The target is a DUF1433 domain-containing protein from Listeria floridensis: MKNQEKELIQEQKPRIEKFLNYNFNNIKSISLTNTYTNPTGVVHIEGYINDDKKLWIDAAVSGKNGVEVVNVTNYIDDHYVKPQYRYKFKNVTDIETEEKAKKKESSSTTTPKKRTFSSRYLR

The starting design is an 87-residue minibinder: MGEVVGIVEIIPDEDDDDRVFLVFVLKLDEDSDSVYMTKEEYNKYRRIAKKVLRKFNDNIRVVALIRVGNKLIIIARAKKADAEDIQ

The target site includes a strand surface bearing Tyr36, Asn38, His44 and Trp56 and the acidic Glu46 and Asp58. Loops contribute Pro39, the stretch from Glu68 to Val72 and that from Tyr87 to Asn91, while a helix presents Asn74, Asp77 and Asp78. The binder meets this site mainly with its strands and first helix. All structures and effects on binding described here are computed by a predictive model, not measured in a laboratory.

## Variant 1: F21Q

F21Q ranks worse than the starting design. In the binder's third strand, Phe21 lies against target Tyr36, Asn38 and Pro39, whereas glutamine only grazes Pro39. Binder Ile11 and Ile75 also lose contact with that proline, suggesting that the aromatic ring holds together a nonpolar cluster around it.

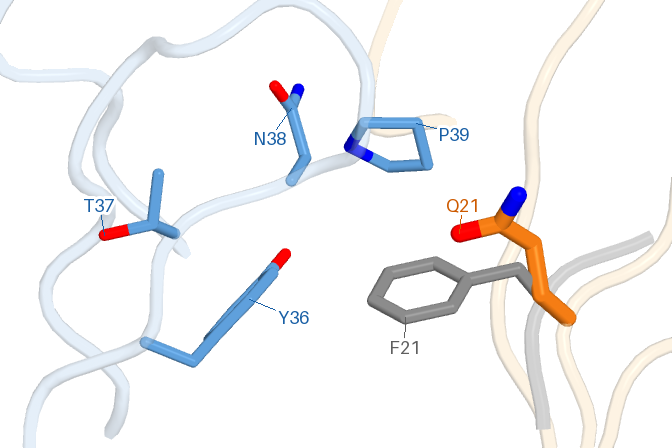
F21Q, with the old side chain in gray, the new one in orange, and target Tyr36, Thr37, Asn38 and Pro39 in blue. Throughout, dashed lines are the polar contacts of just the one model drawn; some don't hold up in repeat predictions, and the text doesn't count them.

## Variant 2: R46N/V62F/I75Y/R77H

Predicted binding is reduced by R46N/V62F/I75Y/R77H. On the binder's strands, Phe62 rests on target Asn71 and Tyr75 reaches target Thr40, but His77 lacks the arginine's salt bridge to target Glu46 and its contact with Trp56. In the first helix, Asn46 gives up target Phe89. The lost charge pair may matter, although no mutation is tested separately.

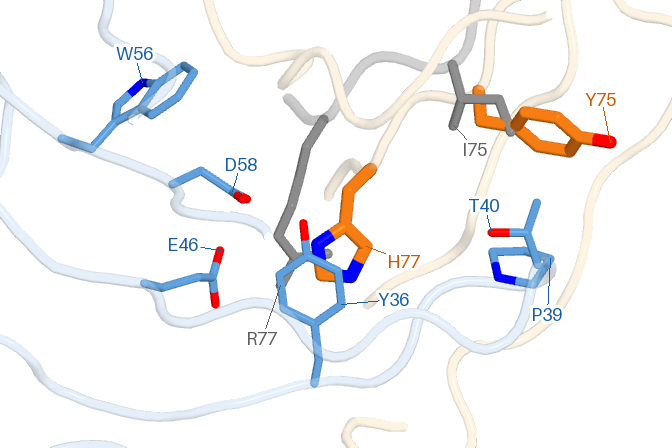
R77H and I75Y near target Tyr36, Pro39, Thr40, Glu46 and Trp56.

## Variant 3: N43Q

N43Q is predicted to be helpful. Asn43, in the binder's first helix, has no stable partner, while glutamine lies against target Lys88 and Phe89 and hydrogen bonds to the Phe89 backbone. The extra methylene probably brings the amide within reach of this loop. This variant becomes the best design so far.

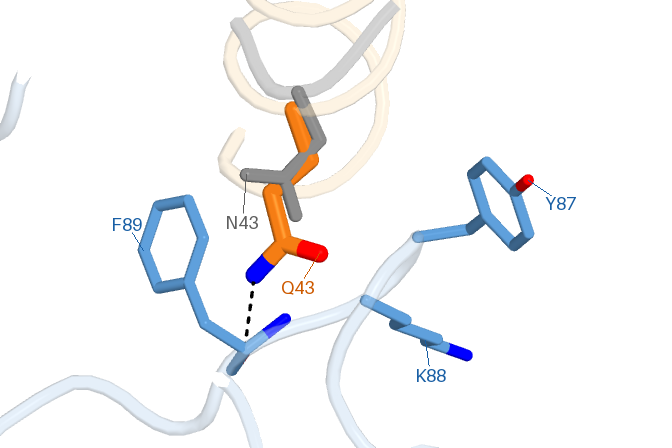
N43Q beside target Tyr87, Lys88 and Phe89.

## Variant 4: K39L

With K39L, predicted affinity rises sharply. This first-helix position trades a salt bridge with target Asp94 for packing against target Asn91. Elsewhere, binder Asp15 engages target Tyr36 and Thr37, and binder Arg46 hydrogen bonds to target Asn71, though some contacts with target Trp56 and Asn74 disappear. A compact nonpolar side chain may seat the helix better than a flexible charged one. K39L is carried forward.

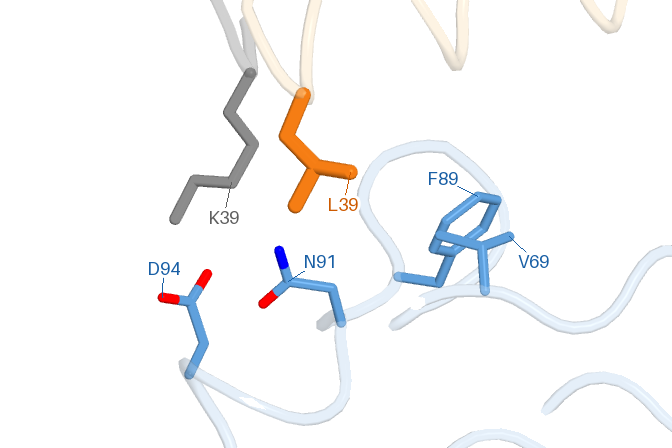
K39L among target Val69, Phe89, Asn91 and Asp94.

## Variant 5: I86L

I86L leaves predicted binding unchanged. Neither side chain at this position in the binder's second helix makes lasting contact with the target, and Ile86 is kept.

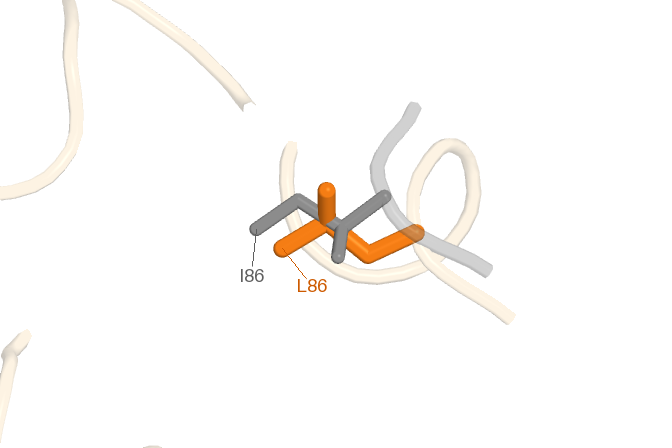
I86L, with no target residue close enough to draw.

## Variant 6: D18E/E40D/R46L/F56I

D18E/E40D/R46L/F56I ranks better than the best design so far. In the binder's first helix, Asp40 gains a salt bridge to target Lys88. Leu46 packs against target Asn71, replacing the arginine's hydrogen bond there and its contacts with target Asp77 and Phe89. Binder Leu39, Gln43 and Lys50 gain packing against target Glu68, Val69 and Asn71, respectively, while binder Glu18 and Ile56 stay off the interface.

A closer fit along this target loop or the new charge pair could explain the gain, but their effects cannot be separated. All four mutations are carried forward.

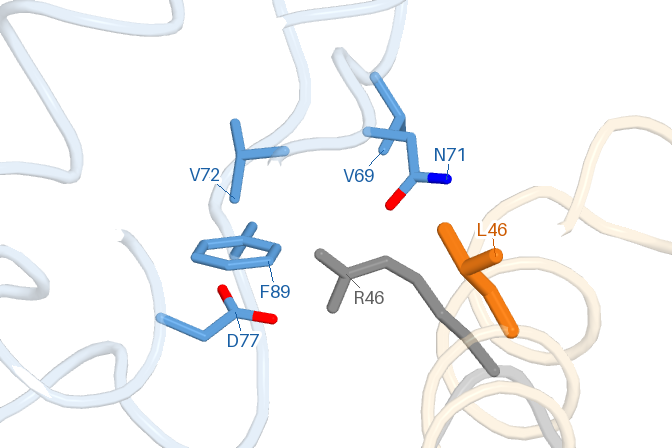
R46L with target Val69, Asn71, Val72, Asp77 and Phe89.

## Variant 7: V62E

V62E is predicted to weaken binding greatly. In the binder's fourth strand, glutamate keeps the backbone hydrogen bond to target Asn71 and adds one through its side chain. However, binder Leu39, Gln43 and Leu46 lose their packing on target Glu68, Val69 and Asn71. A carboxylate may be costly to accommodate in this acidic site, disturbing the helix's fit.

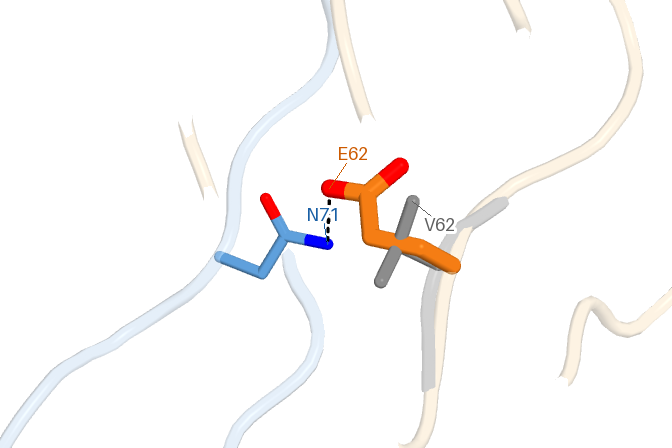
V62E next to target Asn71.

## Variant 8: E9A

E9A is predicted to be harmless, but brings no gain and is not adopted. This position in the binder's second strand has no consistent target partner with or without its charge.

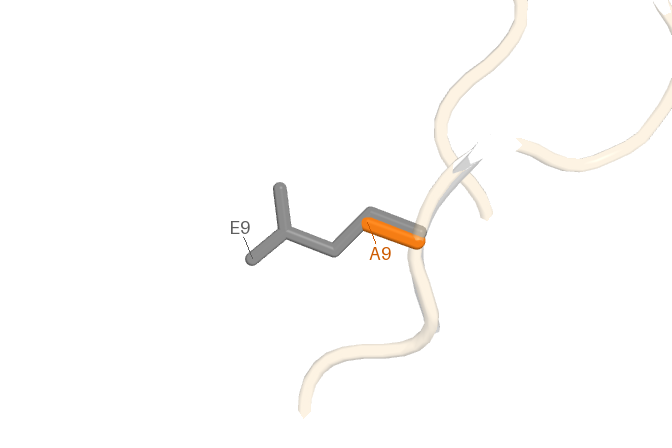
E9A, with no target residue in drawing range.

## Variant 9: I11L

I11L ranks about level with the best design so far. Both isomers pack against target Pro39 from the binder's second strand, so their branching appears unimportant. Ile11 stays.

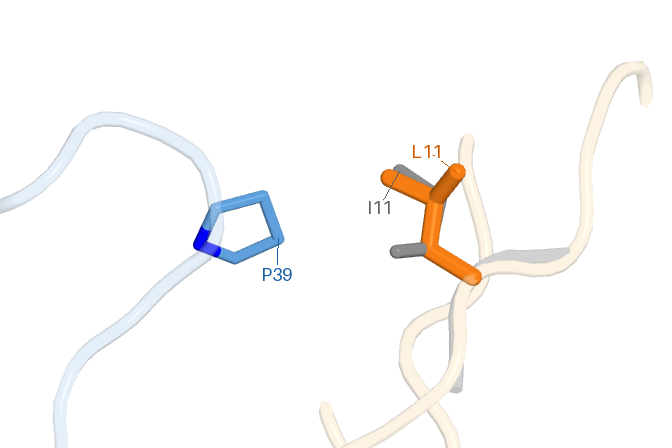
I11L beside target Pro39.

## Variant 10: D17P

Predicted affinity holds steady with D17P. This binder loop position does not engage the target as aspartate or as the more rigid proline, and the mutation is not kept.

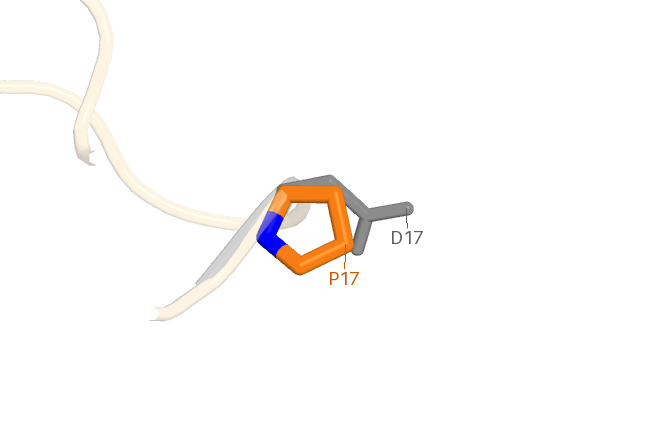
D17P, with no target residue near enough to show.

## Variant 11: Q43W

Q43W is predicted to be harmful. Tryptophan preserves the glutamine's contacts, including the hydrogen bond to the target Phe89 backbone, and also reaches target Phe19 and Lys88. Yet binder Leu39 loses its packing on target Glu68, as do binder Leu46 and Lys50 on target Asn71. The bulky ring plausibly gains its contacts at the expense of the rest of the helix.

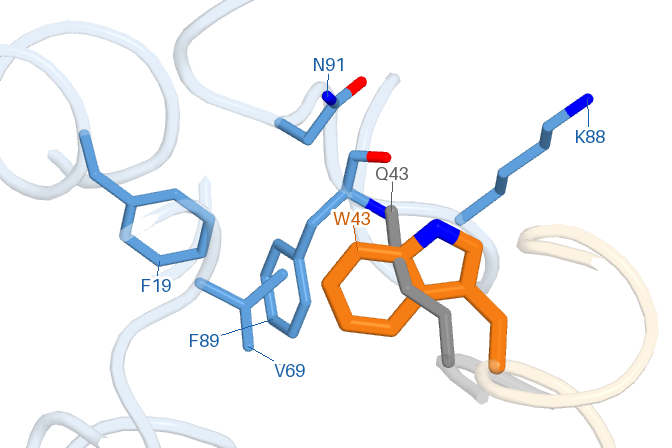
Q43W among target Phe19, Val69, Lys88, Phe89 and Asn91.

## Variant 12: V63A

Predicted binding is essentially unchanged by V63A. Alanine in the binder's fourth strand loses the packing against target Tyr36 and His44 but retains backbone hydrogen bonds to Asn38 and His44, which may matter more. Binder Arg61 loses its salt bridge to target Asp58, while binder Arg47 gains possibly compensating contacts with target Arg86 and Phe89. Val63 is retained.

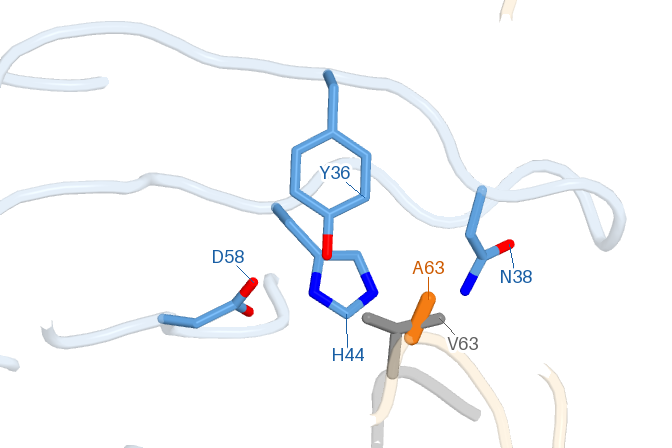
V63A with target Tyr36, Asn38, His44 and Asp58.

## Variant 13: I11L/F21V/V62I/I66F

Predicted affinity falls steeply with I11L/F21V/V62I/I66F. On the binder's strands, Leu11 and Val21 lose hold of the patch around target Pro39, and Ile62 lacks the backbone hydrogen bond to target Asn71, although Phe66 settles on target Thr40. Since I11L alone is neutral and F21Q ranks worse, removal of the Phe21 ring is a likely contributor, though the other mutations may share responsibility.

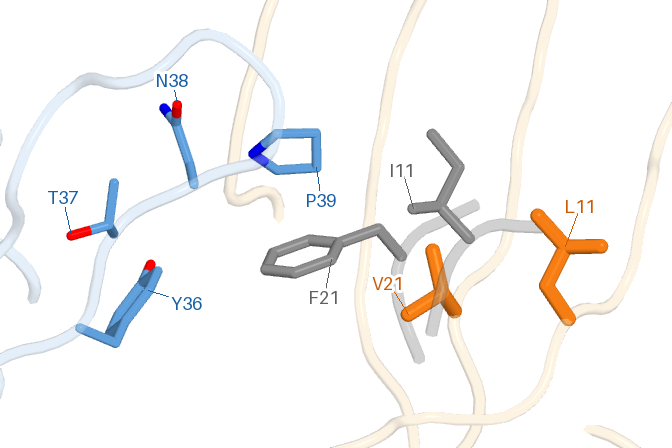
F21V and I11L near target Tyr36, Thr37, Asn38 and Pro39.

## Variant 14: I7L

I7L makes no appreciable difference to predicted binding. Both residues sit in a binder loop without a regular target contact, and isoleucine remains.

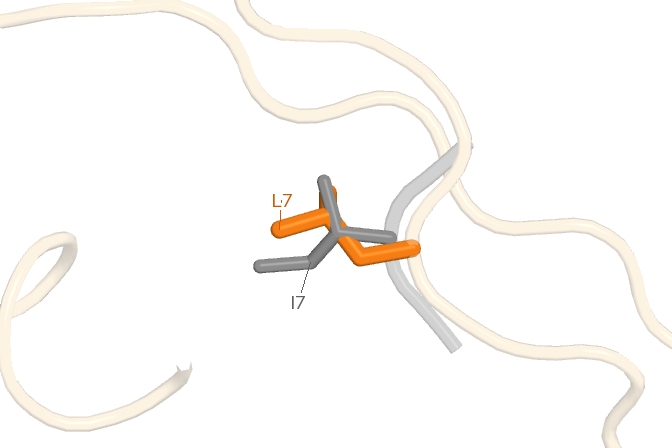
I7L, with no target residue close enough to appear.

## Variant 15: L46A/R54Y/R61N/V62T

L46A/R54Y/R61N/V62T ranks far worse than the best design so far. In the binder's first helix, Ala46 no longer reaches target Asn71, and Tyr54 replaces a salt bridge to target Asp78 with a hydrogen bond. In the fourth strand, Asn61 bonds to the backbone of target Asn71 and Val72 but forfeits the salt bridges to target Glu46 and Asp58, and Thr62 only brushes Asn71.

The binder also shifts on the target. Poorer charge complementarity is a reasonable explanation, but it cannot be distinguished from the lost packing.

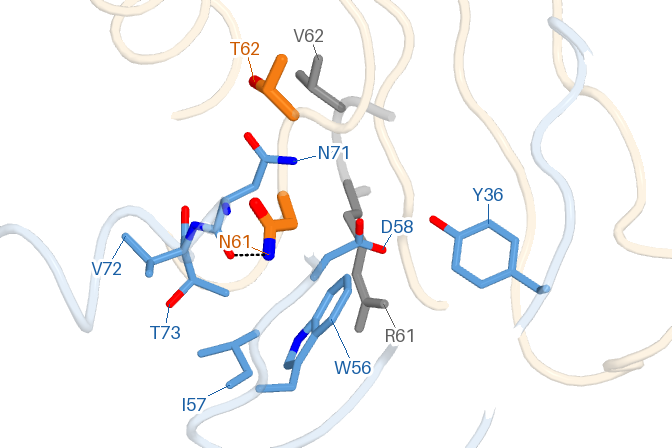
R61N and V62T with target Trp56, Asp58, Asn71, Val72 and Thr73.

## Variant 16: E84K

E84K is predicted to be neutral and is not adopted. The charge reversal falls in the binder's second helix, where neither residue holds a contact with the target.

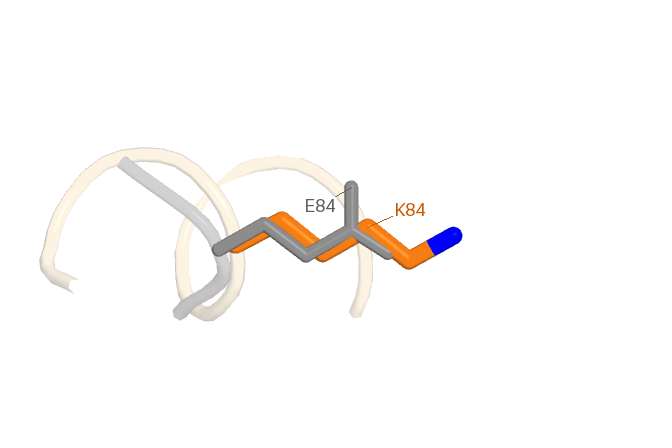
E84K, with no target residue near enough to draw.

## Variant 17: G69K

G69K ranks about the same as the best design so far. Adding a long, charged side chain to this binder loop creates no persistent target contact, and Gly69 stays.

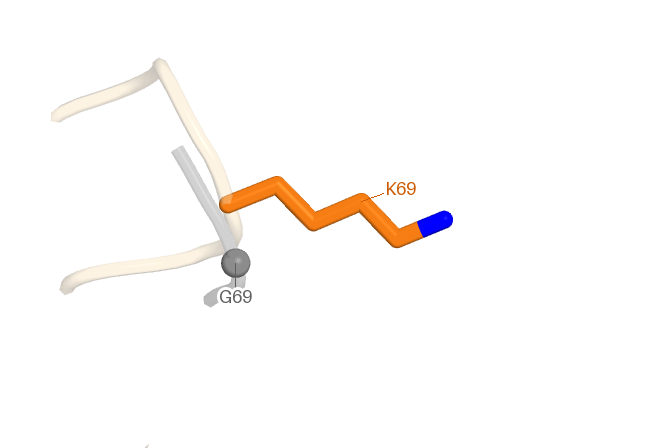
G69K, with no target residue within drawing distance.

## Final design and interface preferences

The best design overall is variant 6, which carries D18E/K39L/E40D/N43Q/R46L/F56I relative to the start. It ranks far better than the starting design, and its interface is predicted with confidence.

Its sequence is: MGEVVGIVEIIPDEDDDERVFLVFVLKLDEDSDSVYMTLDEYQKYLRIAKKVLRKINDNIRVVALIRVGNKLIIIARAKKADAEDIQ

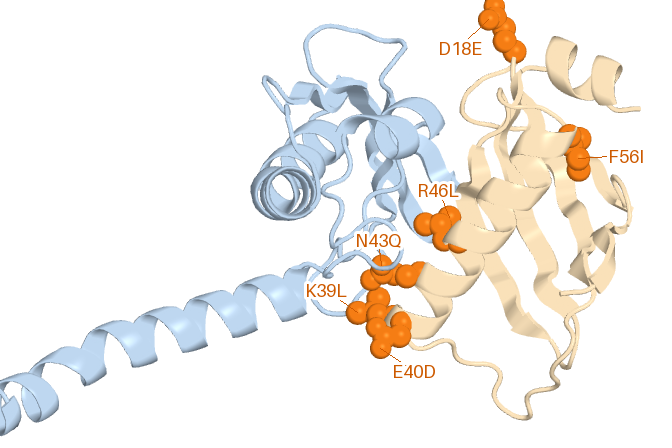
The final complex, with the target in pale blue, the binder in pale orange and side chains that differ from the start as orange spheres.

The predictions favor a binder whose first helix fits closely against the target loops bearing Glu68 to Asn71 and Lys88 to Asn91. The clearest evidence supports a nonpolar leucine at binder position 39 and glutamine at 43, where asparagine seems too short and tryptophan too bulky. Binder Asp40 and Leu46 also suit this surface, though they are supported only as part of a group.

On the binder's strands, the predictions favor an aromatic Phe21, with aliphatic residues at 11 and 75, around target Pro39. They also favor valine at binder position 62, while position 63 appears to serve mainly through its backbone. Basic binder residues match the target's acids: Lys50 with Asp77, Arg54 with Asp78, Arg61 with Glu46 and Asp58, and Arg77 with Glu46, although none is mutated alone.

The changes to avoid, as modelled, are removing the ring at binder position 21, placing an acid at 62, crowding 43 and, less certainly, replacing the arginines that face target acids. Single mutations away from the interface leave predicted binding unchanged, and added local contacts do not appear to pay when the first helix loses its packing.